Shaping a minibinder against a bacterial GIY-YIG domain protein

The target is a bacterial protein containing a GIY-YIG domain, a compact fold known from many nucleases.

Target sequence: MKQYCVYILTNKINTVLYIGVTGNLPKRMYEHKNKLVDGFTKKYNADKLVFFEQTEDVVSAIAREKQLKNWKRDWKIELINKNNPTWRDLSFELLDSGSSPE

The site on the target includes a strand from Tyr18 to Thr22, a stretch of helix and loop from Arg28 to Lys43, and a helix from Val58 to Asn70, with Trp71 and Trp75 just beyond. The binder has 88 residues, arranged as an acidic N-terminal tail and four helices.

Starting binder: EEEEEEDESDEYRKKLLKKLKKLKKALEKKVPNKLKDIKKVFKLFDELMKIPDENPEEYEKILNKYEKAWKKIKDDDKIKEIAEKVLE

Predicted structure:
Amino acid sequence: MKQYCVYILTNKINTVLYIGVTGNLPKRMYEHKNKLVDGFTKKYNADKLVFFEQTEDVVSAIAREKQLKNWKRDWKIELINKNNPTWRDLSFELLDSGSSPE
Amino acid sequence: EEEEEEDESDEYRKKLLKKLKKLKKALEKKVPNKLKDIKKVFKLFDELMKIPDENPEEYEKILNKYEKAWKKIKDDDKIKEIAEKVLE
């Protein structure tokens, strides 16, 4: 089953928020951290993954990305704080987790 | 604004939007007994995409309707089969 991820990136000092969608979050994060993608995240050094959601449902994924882009900044901050109150970089959990089935 | 972006996800989003258009057409053709429900889902999707930025309360209201409409039909065996083929 295909997986779709909606995610939020920020910079080191947590001042910039970027909303994205991808079909392969580990690969996308590798690209961001190695500055292989031109644009906003490279320009503002926004490569810290502070939030992500997975779904098998593309119909929901596009709506969710637009939802988050529509949200006020404070609402996005609250969403991040709910599950990642220390704003740690979650990208380190994507490839090294032994609990995900392939 | 702080979320202004030179949209790095835009290519992937465009790819997904094309897949959704194909899904809509396939479902309307192959699952006519649920045609009314299928049309409702995609009408609500179109409404969501037309909501201007920074209208979160209106977005949430329509999103709730969209999610309920999709949940009603997404687990149908025929719809699941078509979705898997179209979205490969």

All structures and binding effects here are model predictions, and experiments might show something different. Each design makes substitutions in the running best, initially the starting binder, and is compared with it.

1. Ser9Gly, Lys74Gly and Glu84Arg are made together. Ser9, in the binder's first helix, hydrogen-bonds to target Tyr18 and the Val21 backbone; Lys74 grazes target Asp57, and Glu84 has no stable partner. The predicted effect is negative. Gly9 only brushes the strand, and neither of the other new residues engages the target. Losing the serine's hydrogen bonds is a likely cause.

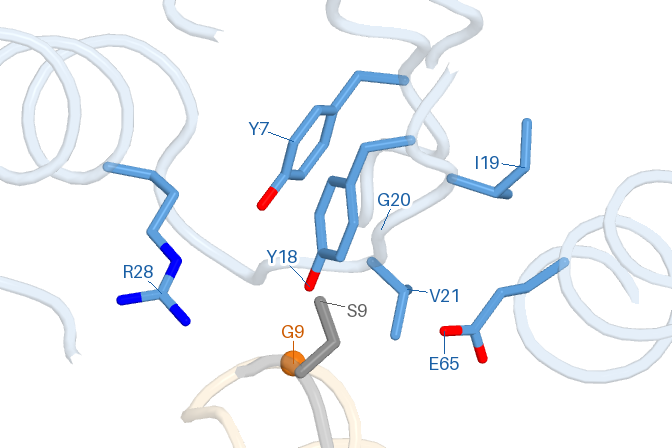
Ser9Gly near target Tyr18, Val21 and Arg28, with the old side chain gray, the new one orange and target residues blue. The close-ups each come from a single predicted structure, whose polar contacts are dashed; the text counts only contacts that most of the models share.

2. This design combines Glu6Ser in the tail with Leu63Met in the third helix. Glu6 rests on target Gly39, and Leu63 on target Gln67. Here the predicted effect is positive, giving a new running best. Both new side chains touch the target only lightly, while binder Asp10 gains a salt bridge to target Lys69 and binder Asp53 a hydrogen bond to target Asn70. The benefit may be indirect and cannot be assigned to either substitution.

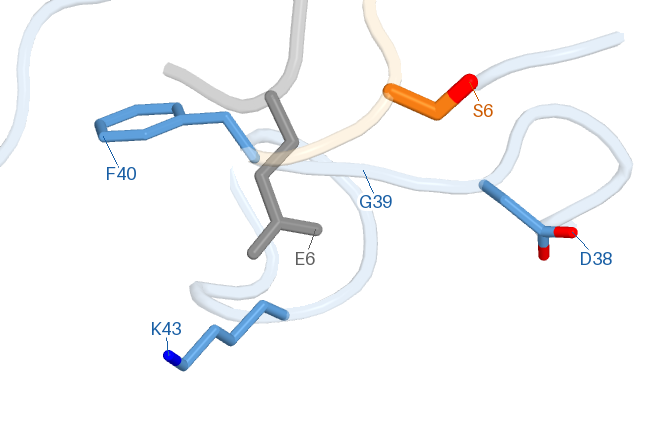
Glu6Ser beside target Asp38, Gly39 and Phe40.

3. The substitutions are Leu16Lys, Leu20Met and Pro56Asp. The two first-helix leucines cover target Tyr4, Val58, Val59 and Ile62, and Pro56 lies against target Trp75. The predicted effect is strongly negative. The binder can no longer be placed reliably, so its contacts cannot be read. Putting charges against two nonpolar surfaces is a plausible cause.

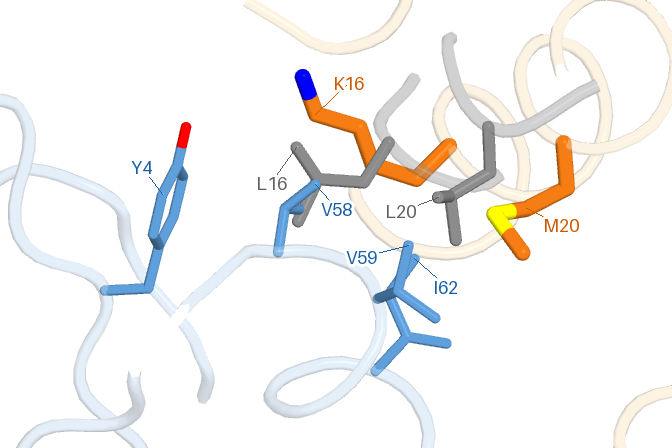
Leu16Lys and Leu20Met with target Tyr4, Val58, Val59 and Ile62.

4. Leu16Tyr is paired with Asp53Asn. Leu16 sits among target Tyr4, Val58 and Ile62, while Asp53, in a binder loop, hydrogen-bonds to target Asn70. The pair has a negative predicted effect. Tyr16 loses Ile62, and Asn53 touches Asn70 without the hydrogen bond. A flat ring may fit this patch less well than leucine, although either loss could matter.

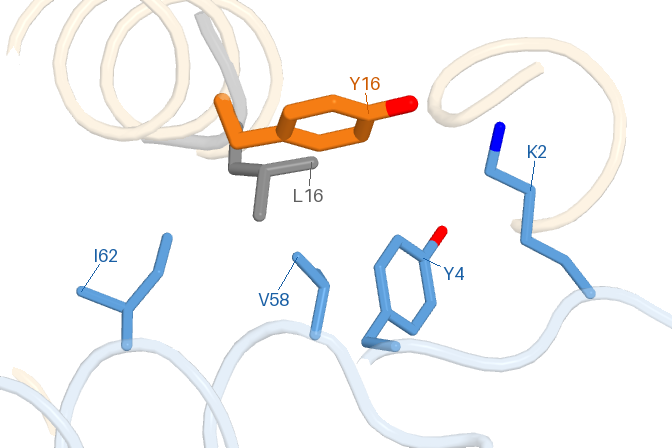
Leu16Tyr among target Tyr4, Val58 and Ile62.

5. Glu1Gln and Glu3Leu alter tail residues that have no lasting contacts, and Leu20Ile alters one lying on target Val58 and Val59. The predicted effect is positive, and all three join the running best. Ile20 keeps both valines and also reaches target Ile62, while binder Glu8 gains a hydrogen bond to the target Phe40 backbone. Isoleucine's branching close to the backbone may suit this surface, though the less acidic tail could also contribute.

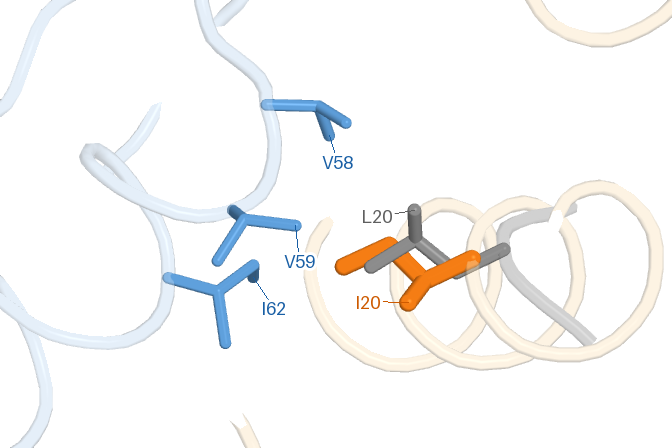
Leu20Ile against target Val58, Val59 and Ile62.

6. Asp53Lys comes with Glu60Asn. Asp53 hydrogen-bonds to target Asn70, whereas Glu60, in the third helix, has no consistent contact in this model. The predicted effect is large and negative. Lys53 touches Asn70 but loses the bond, and Asn60 finds no partner. Both substitutions make the binder more positive near target Lys66, Lys69 and Lys72, so poorer electrostatics may be responsible.

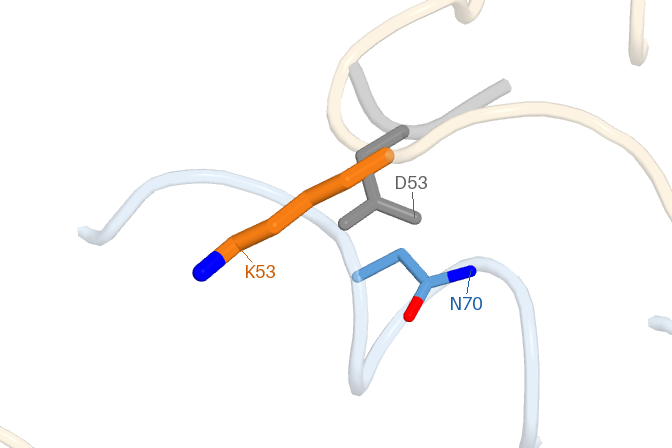
Asp53Lys next to target Asn70.

7. This design carries Ser9Ala and Glu54Phe. Ser9 bonds to target Tyr18 and Val21, and loop residue Glu54 lies against target Lys72 and Trp75. Their predicted effect is negative. Ala9 keeps its backbone bond to Tyr18 but has no hydroxyl for the others, and Phe54 retains only Trp75. As with glycine, the missing hydroxyl at position 9 is a reasonable suspect.

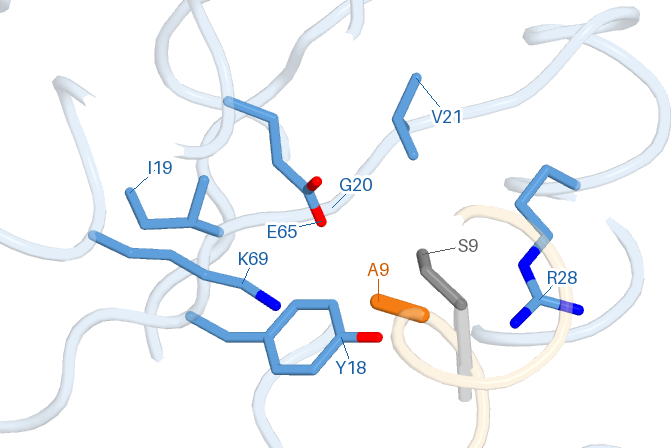
Ser9Ala near target Tyr18, Gly20 and Val21.

8. Leu48Phe, Asp53Glu and Tyr66Ser are introduced together. Leu48, in the second helix, touches target Ala63, and Asp53 bonds to target Asn70. Tyr66, in the third helix, covers target Val59 and bonds to target Asp57. The predicted effect is sharply negative. Phe48 keeps Ala63, Glu53 loses the hydrogen bond, and Ser66 bonds to Asp57 and target Ser60 but leaves Val59. Polar bonds probably cannot replace the ring's nonpolar cover.

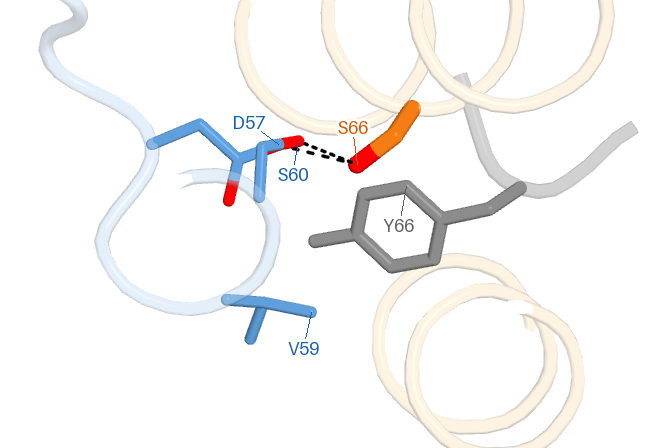
Tyr66Ser with target Asp57, Val59 and Ser60.

9. Glu4Lys changes a tail residue that skims target Phe40, and Arg13Pro a first-helix residue that forms a salt bridge with target Glu65. A negative effect is predicted. The tail rearranges: Lys4 makes backbone bonds with target Thr15 and Leu17, while binder Glu8 leaves target His32, Val37 and Asp38. Pro13 cannot form the salt bridge and may distort the helix. The new contacts apparently do not repay these losses.

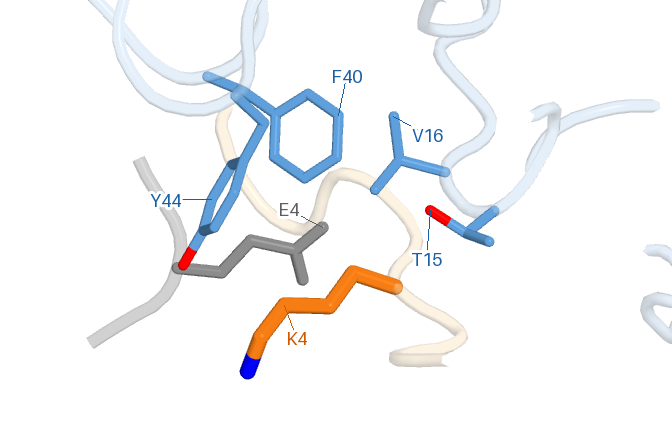
Glu4Lys near target Thr15, Val16, Phe40 and Tyr44, with the old binder overlaid on the new pose.

10. Asp7Gln is combined with Pro56Met. Asp7, in the tail, hydrogen-bonds to target Tyr18 and pairs with target Lys69; Pro56 rests on target Trp75. The predicted effect comes out negative. Met56 adds contact with target Trp71, but Gln7 lets go of the target. Losing the aspartate's interactions, or proline's rigidity at the start of the third helix, may outweigh the extra packing.

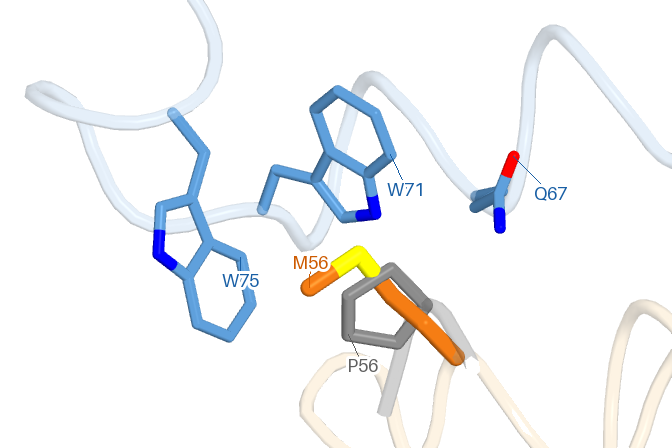
Pro56Met beside target Gln67, Trp71 and Trp75.

11. Here the substitutions are Ile20Trp, Phe45Val and Glu54Ile. Ile20 and second-helix Phe45 both contact target Val59 and Ile62, and Glu54 touches target Lys72 and Trp75. The predicted effect is heavily negative. Neither Trp20 nor Val45 reaches Ile62, and Ile54 shifts to target Gln67 and Trp71. Enlarging one side chain and shrinking its neighbour probably spoils the fit around Ile62.

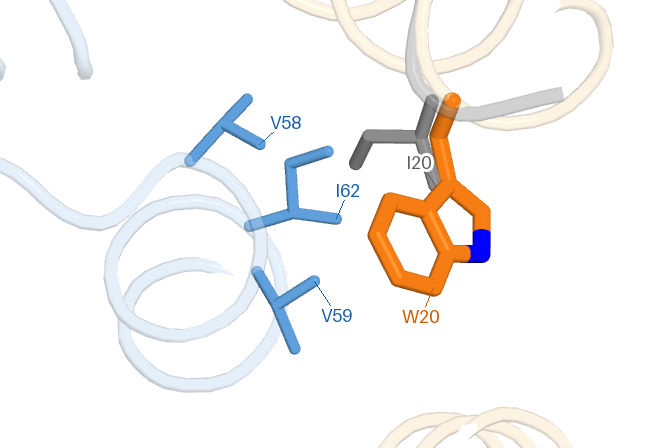
Ile20Trp against target Val58, Val59 and Ile62.

12. Ile20Leu and Met63Leu restore two starting residues. Ile20 spans target Val58, Val59 and Ile62, while Met63 touches target Ser60. The result is a large negative predicted effect. Leu20 loses Ile62, as does binder Met49, and Leu63 hardly meets Ser60. At least one of the replaced residues therefore seems important, and since leucine and isoleucine are isomers, any effect at position 20 would reflect shape.

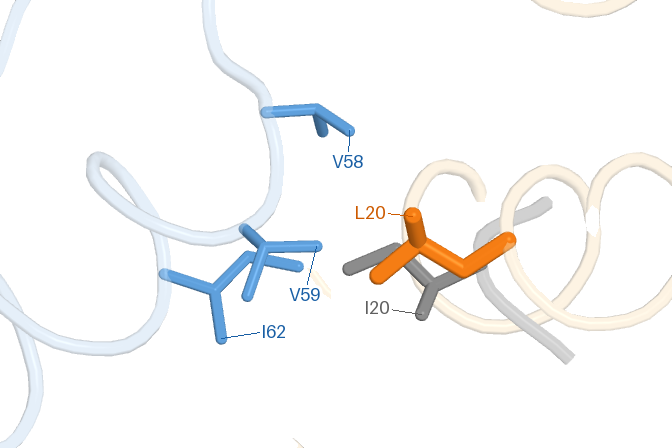
Ile20Leu beside target Val58, Val59 and Ile62.

13. Ser9Met is made with Glu88Thr. Ser9 bonds to target Tyr18 and Val21, and the C-terminal Glu88 just brushes target Lys2. The predicted effect is strongly negative. Neither new residue holds a contact, and binder Glu8 loses target His32, Val37 and Asp38. Methionine is probably too long and nonpolar for the serine's niche, displacing its neighbour as well.

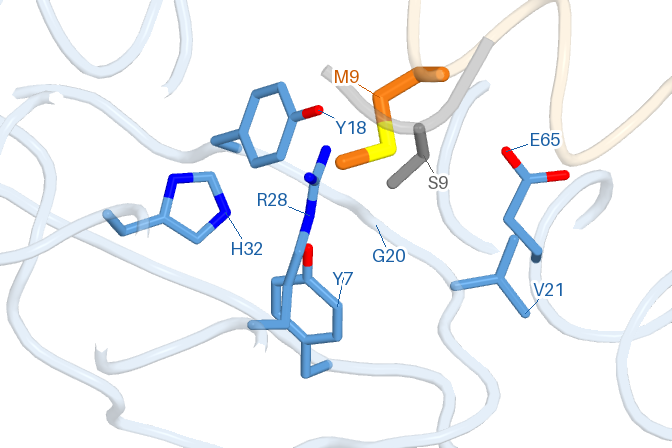
Ser9Met near target Tyr18, Val21, Arg28 and His32.

14. This design pairs Tyr66Phe with Leu87Met. Tyr66 bonds to target Asp57 and covers target Val59, while Leu87, in the fourth helix, touches target Val58. The predicted effect is positive, and both enter the running best. Phe66 gives up the hydrogen bond and lies on Val59 and target Ala63; Met87 keeps Val58. Binder Glu5 also gains a salt bridge to target Lys43. The ring appears to matter more than its hydroxyl, though Met87 may share the credit.

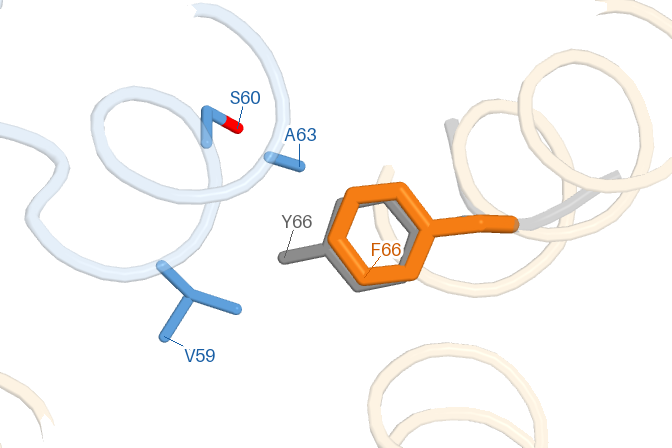
Tyr66Phe with target Val59, Ser60 and Ala63, the old binder overlaid on the new pose.

15. Ser9Asn accompanies Leu17Phe. Ser9 now bonds to target Arg28 as well as Tyr18 and Val21, and first-helix Leu17 grazes target Ile62. For this pair the predicted effect is negative. Phe17 packs against Ile62, and Asn9 keeps all those partners but loses its backbone bond to Tyr18. Binder Ser6 loses its backbone bond to target Phe40, suggesting that even a modestly larger polar residue at position 9 unsettles the tail.

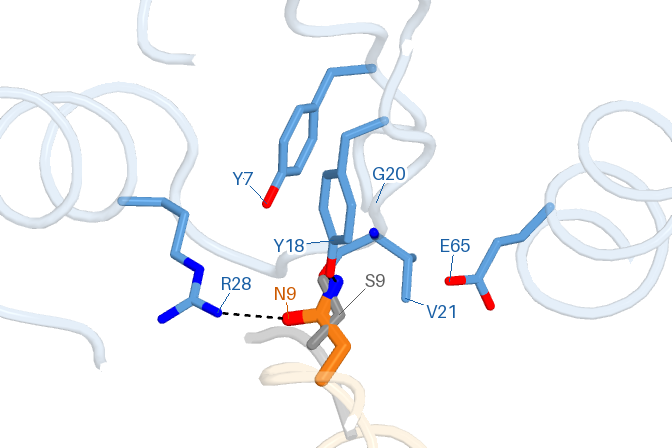
Ser9Asn among target Tyr18, Val21 and Arg28.

16. The substitutions are Glu2Asp and Asp53Thr. Glu2 has no regular partner, and Asp53 now only skims target Lys66 and Asn70. The predicted effect is essentially neutral, and the running best stays. Asp2 brushes target Phe40, and Thr53 brushes Asn70. Both positions seem peripheral here, which cautions against blaming earlier outcomes on the loss of Asp53 alone.

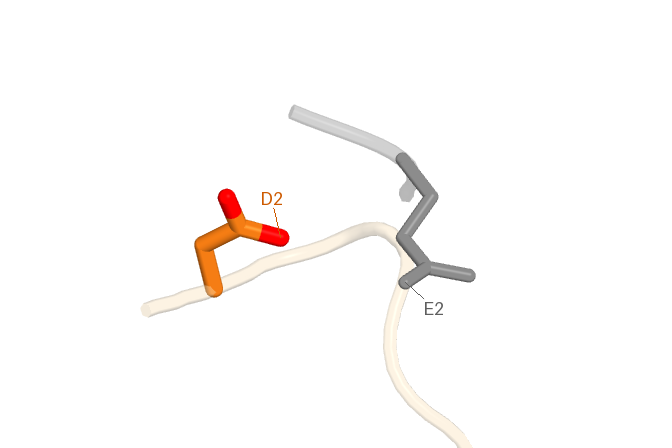
Glu2Asp with the old binder overlaid on the new pose and no target residue near enough to draw.

17. Ile20Val and Phe66Lys change two residues that share target Val59; Ile20 also touches target Val58 and Ile62, and Phe66 target Ala63. The predicted effect is negative and large. The shorter Val20 misses Ile62. Lys66 of the binder keeps Val59 and gains a salt bridge to target Asp57 and a bond to target Ser60, but leaves Ala63. Again, polar gains seem a poor trade for nonpolar packing.

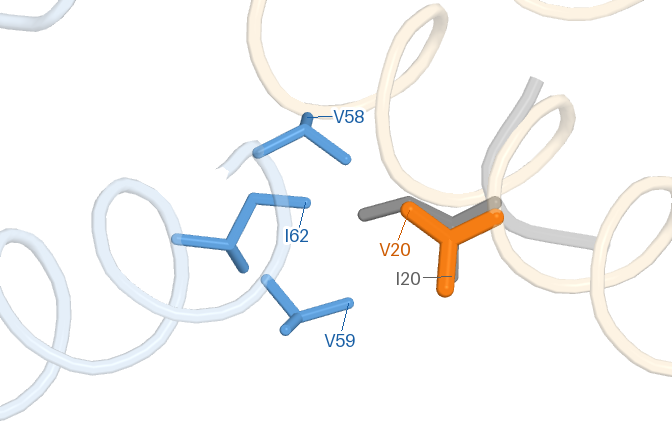
Ile20Val against target Val58, Val59 and Ile62.

18. Glu8His, Leu16Trp and Lys74His come together. Glu8 nestles by target His32 and hydrogen-bonds to the target backbone from Phe40 to Lys42. Leu16 contacts target Tyr4, Val58 and Ile62, and Lys74 pairs with target Asp57. A strongly negative effect is predicted. His8 detaches and His74 loses the salt bridge, while Trp16 spreads onto target Val21 through Gly23. A carboxylate is well suited to backbone NH groups, so losing Glu8 may be the main cost.

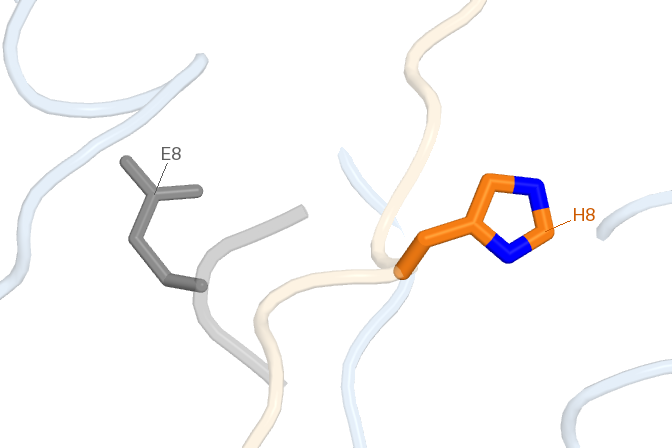
Glu8His with the old binder overlaid on the new pose and no target residue within drawing range.

19. Leu48Phe is combined with Glu60Asp. Leu48 lightly touches target Ala63 and Lys66, and Glu60 now bonds to target Gln67 and Trp71. The predicted effect is negative. Phe48 packs more extensively and Asp60 keeps both bonds, but binder Ile51 and Asn55 lose backbone bonds to target Lys66 and Asn70. The bulkier ring or the shorter acid may shift that binder loop.

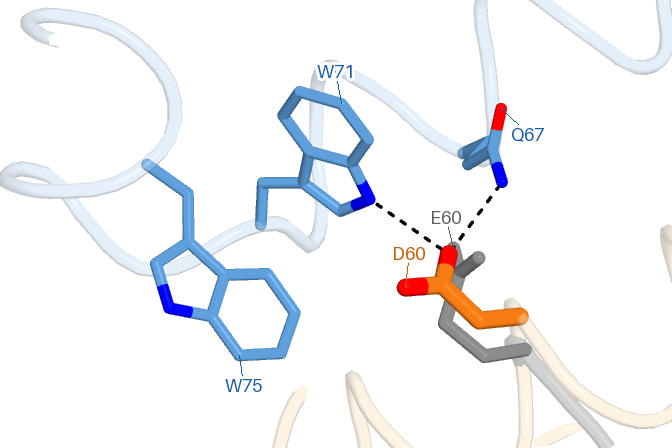
Glu60Asp with target Gln67, Trp71 and Trp75.

The overall best is design 14, which carries Glu1Gln, Glu3Leu, Glu6Ser, Leu20Ile, Leu63Met, Tyr66Phe and Leu87Met. It is predicted to be far better than the starting binder, with a confidently modelled interface.

Final binder: QELEESDESDEYRKKLLKKIKKLKKALEKKVPNKLKDIKKVFKLFDELMKIPDENPEEYEKIMNKFEKAWKKIKDDDKIKEIAEKVME

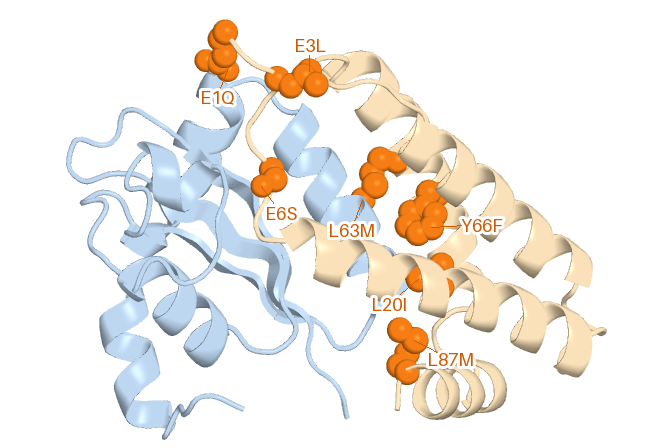
The final complex, with the target pale blue, the binder pale orange and side chains that differ from the start as orange spheres.

What does this target want? Because substitutions came in groups, preferences at single positions remain inferences. The predictions favor closely fitted nonpolar cover over target Val58, Val59, Ile62 and Ala63, supplied by binder Leu16, Ile20, Phe45, Met49, Met63, Phe66 and Met87. Designs fare worse with aromatic or charged residues at position 16, with the tested replacements for Ile20, or with serine or lysine at position 66.

At the polar end of the site, the predictions favor binder Asp7 beside target Tyr18 and Lys69, Glu8 against the target backbone around Thr41, a small hydroxyl-bearing Ser9 at the strand, and Arg13 opposite target Glu65. At the other end, they favor keeping binder Pro56 on target Trp75, Glu60 by target Gln67 and Trp71, and the binder loop's backbone bonds to target Lys66 and Asn70. The moves to avoid are adding bulk merely to gain contacts, adding positive charge near the target's lysines, and trading nonpolar fit for extra polar bonds.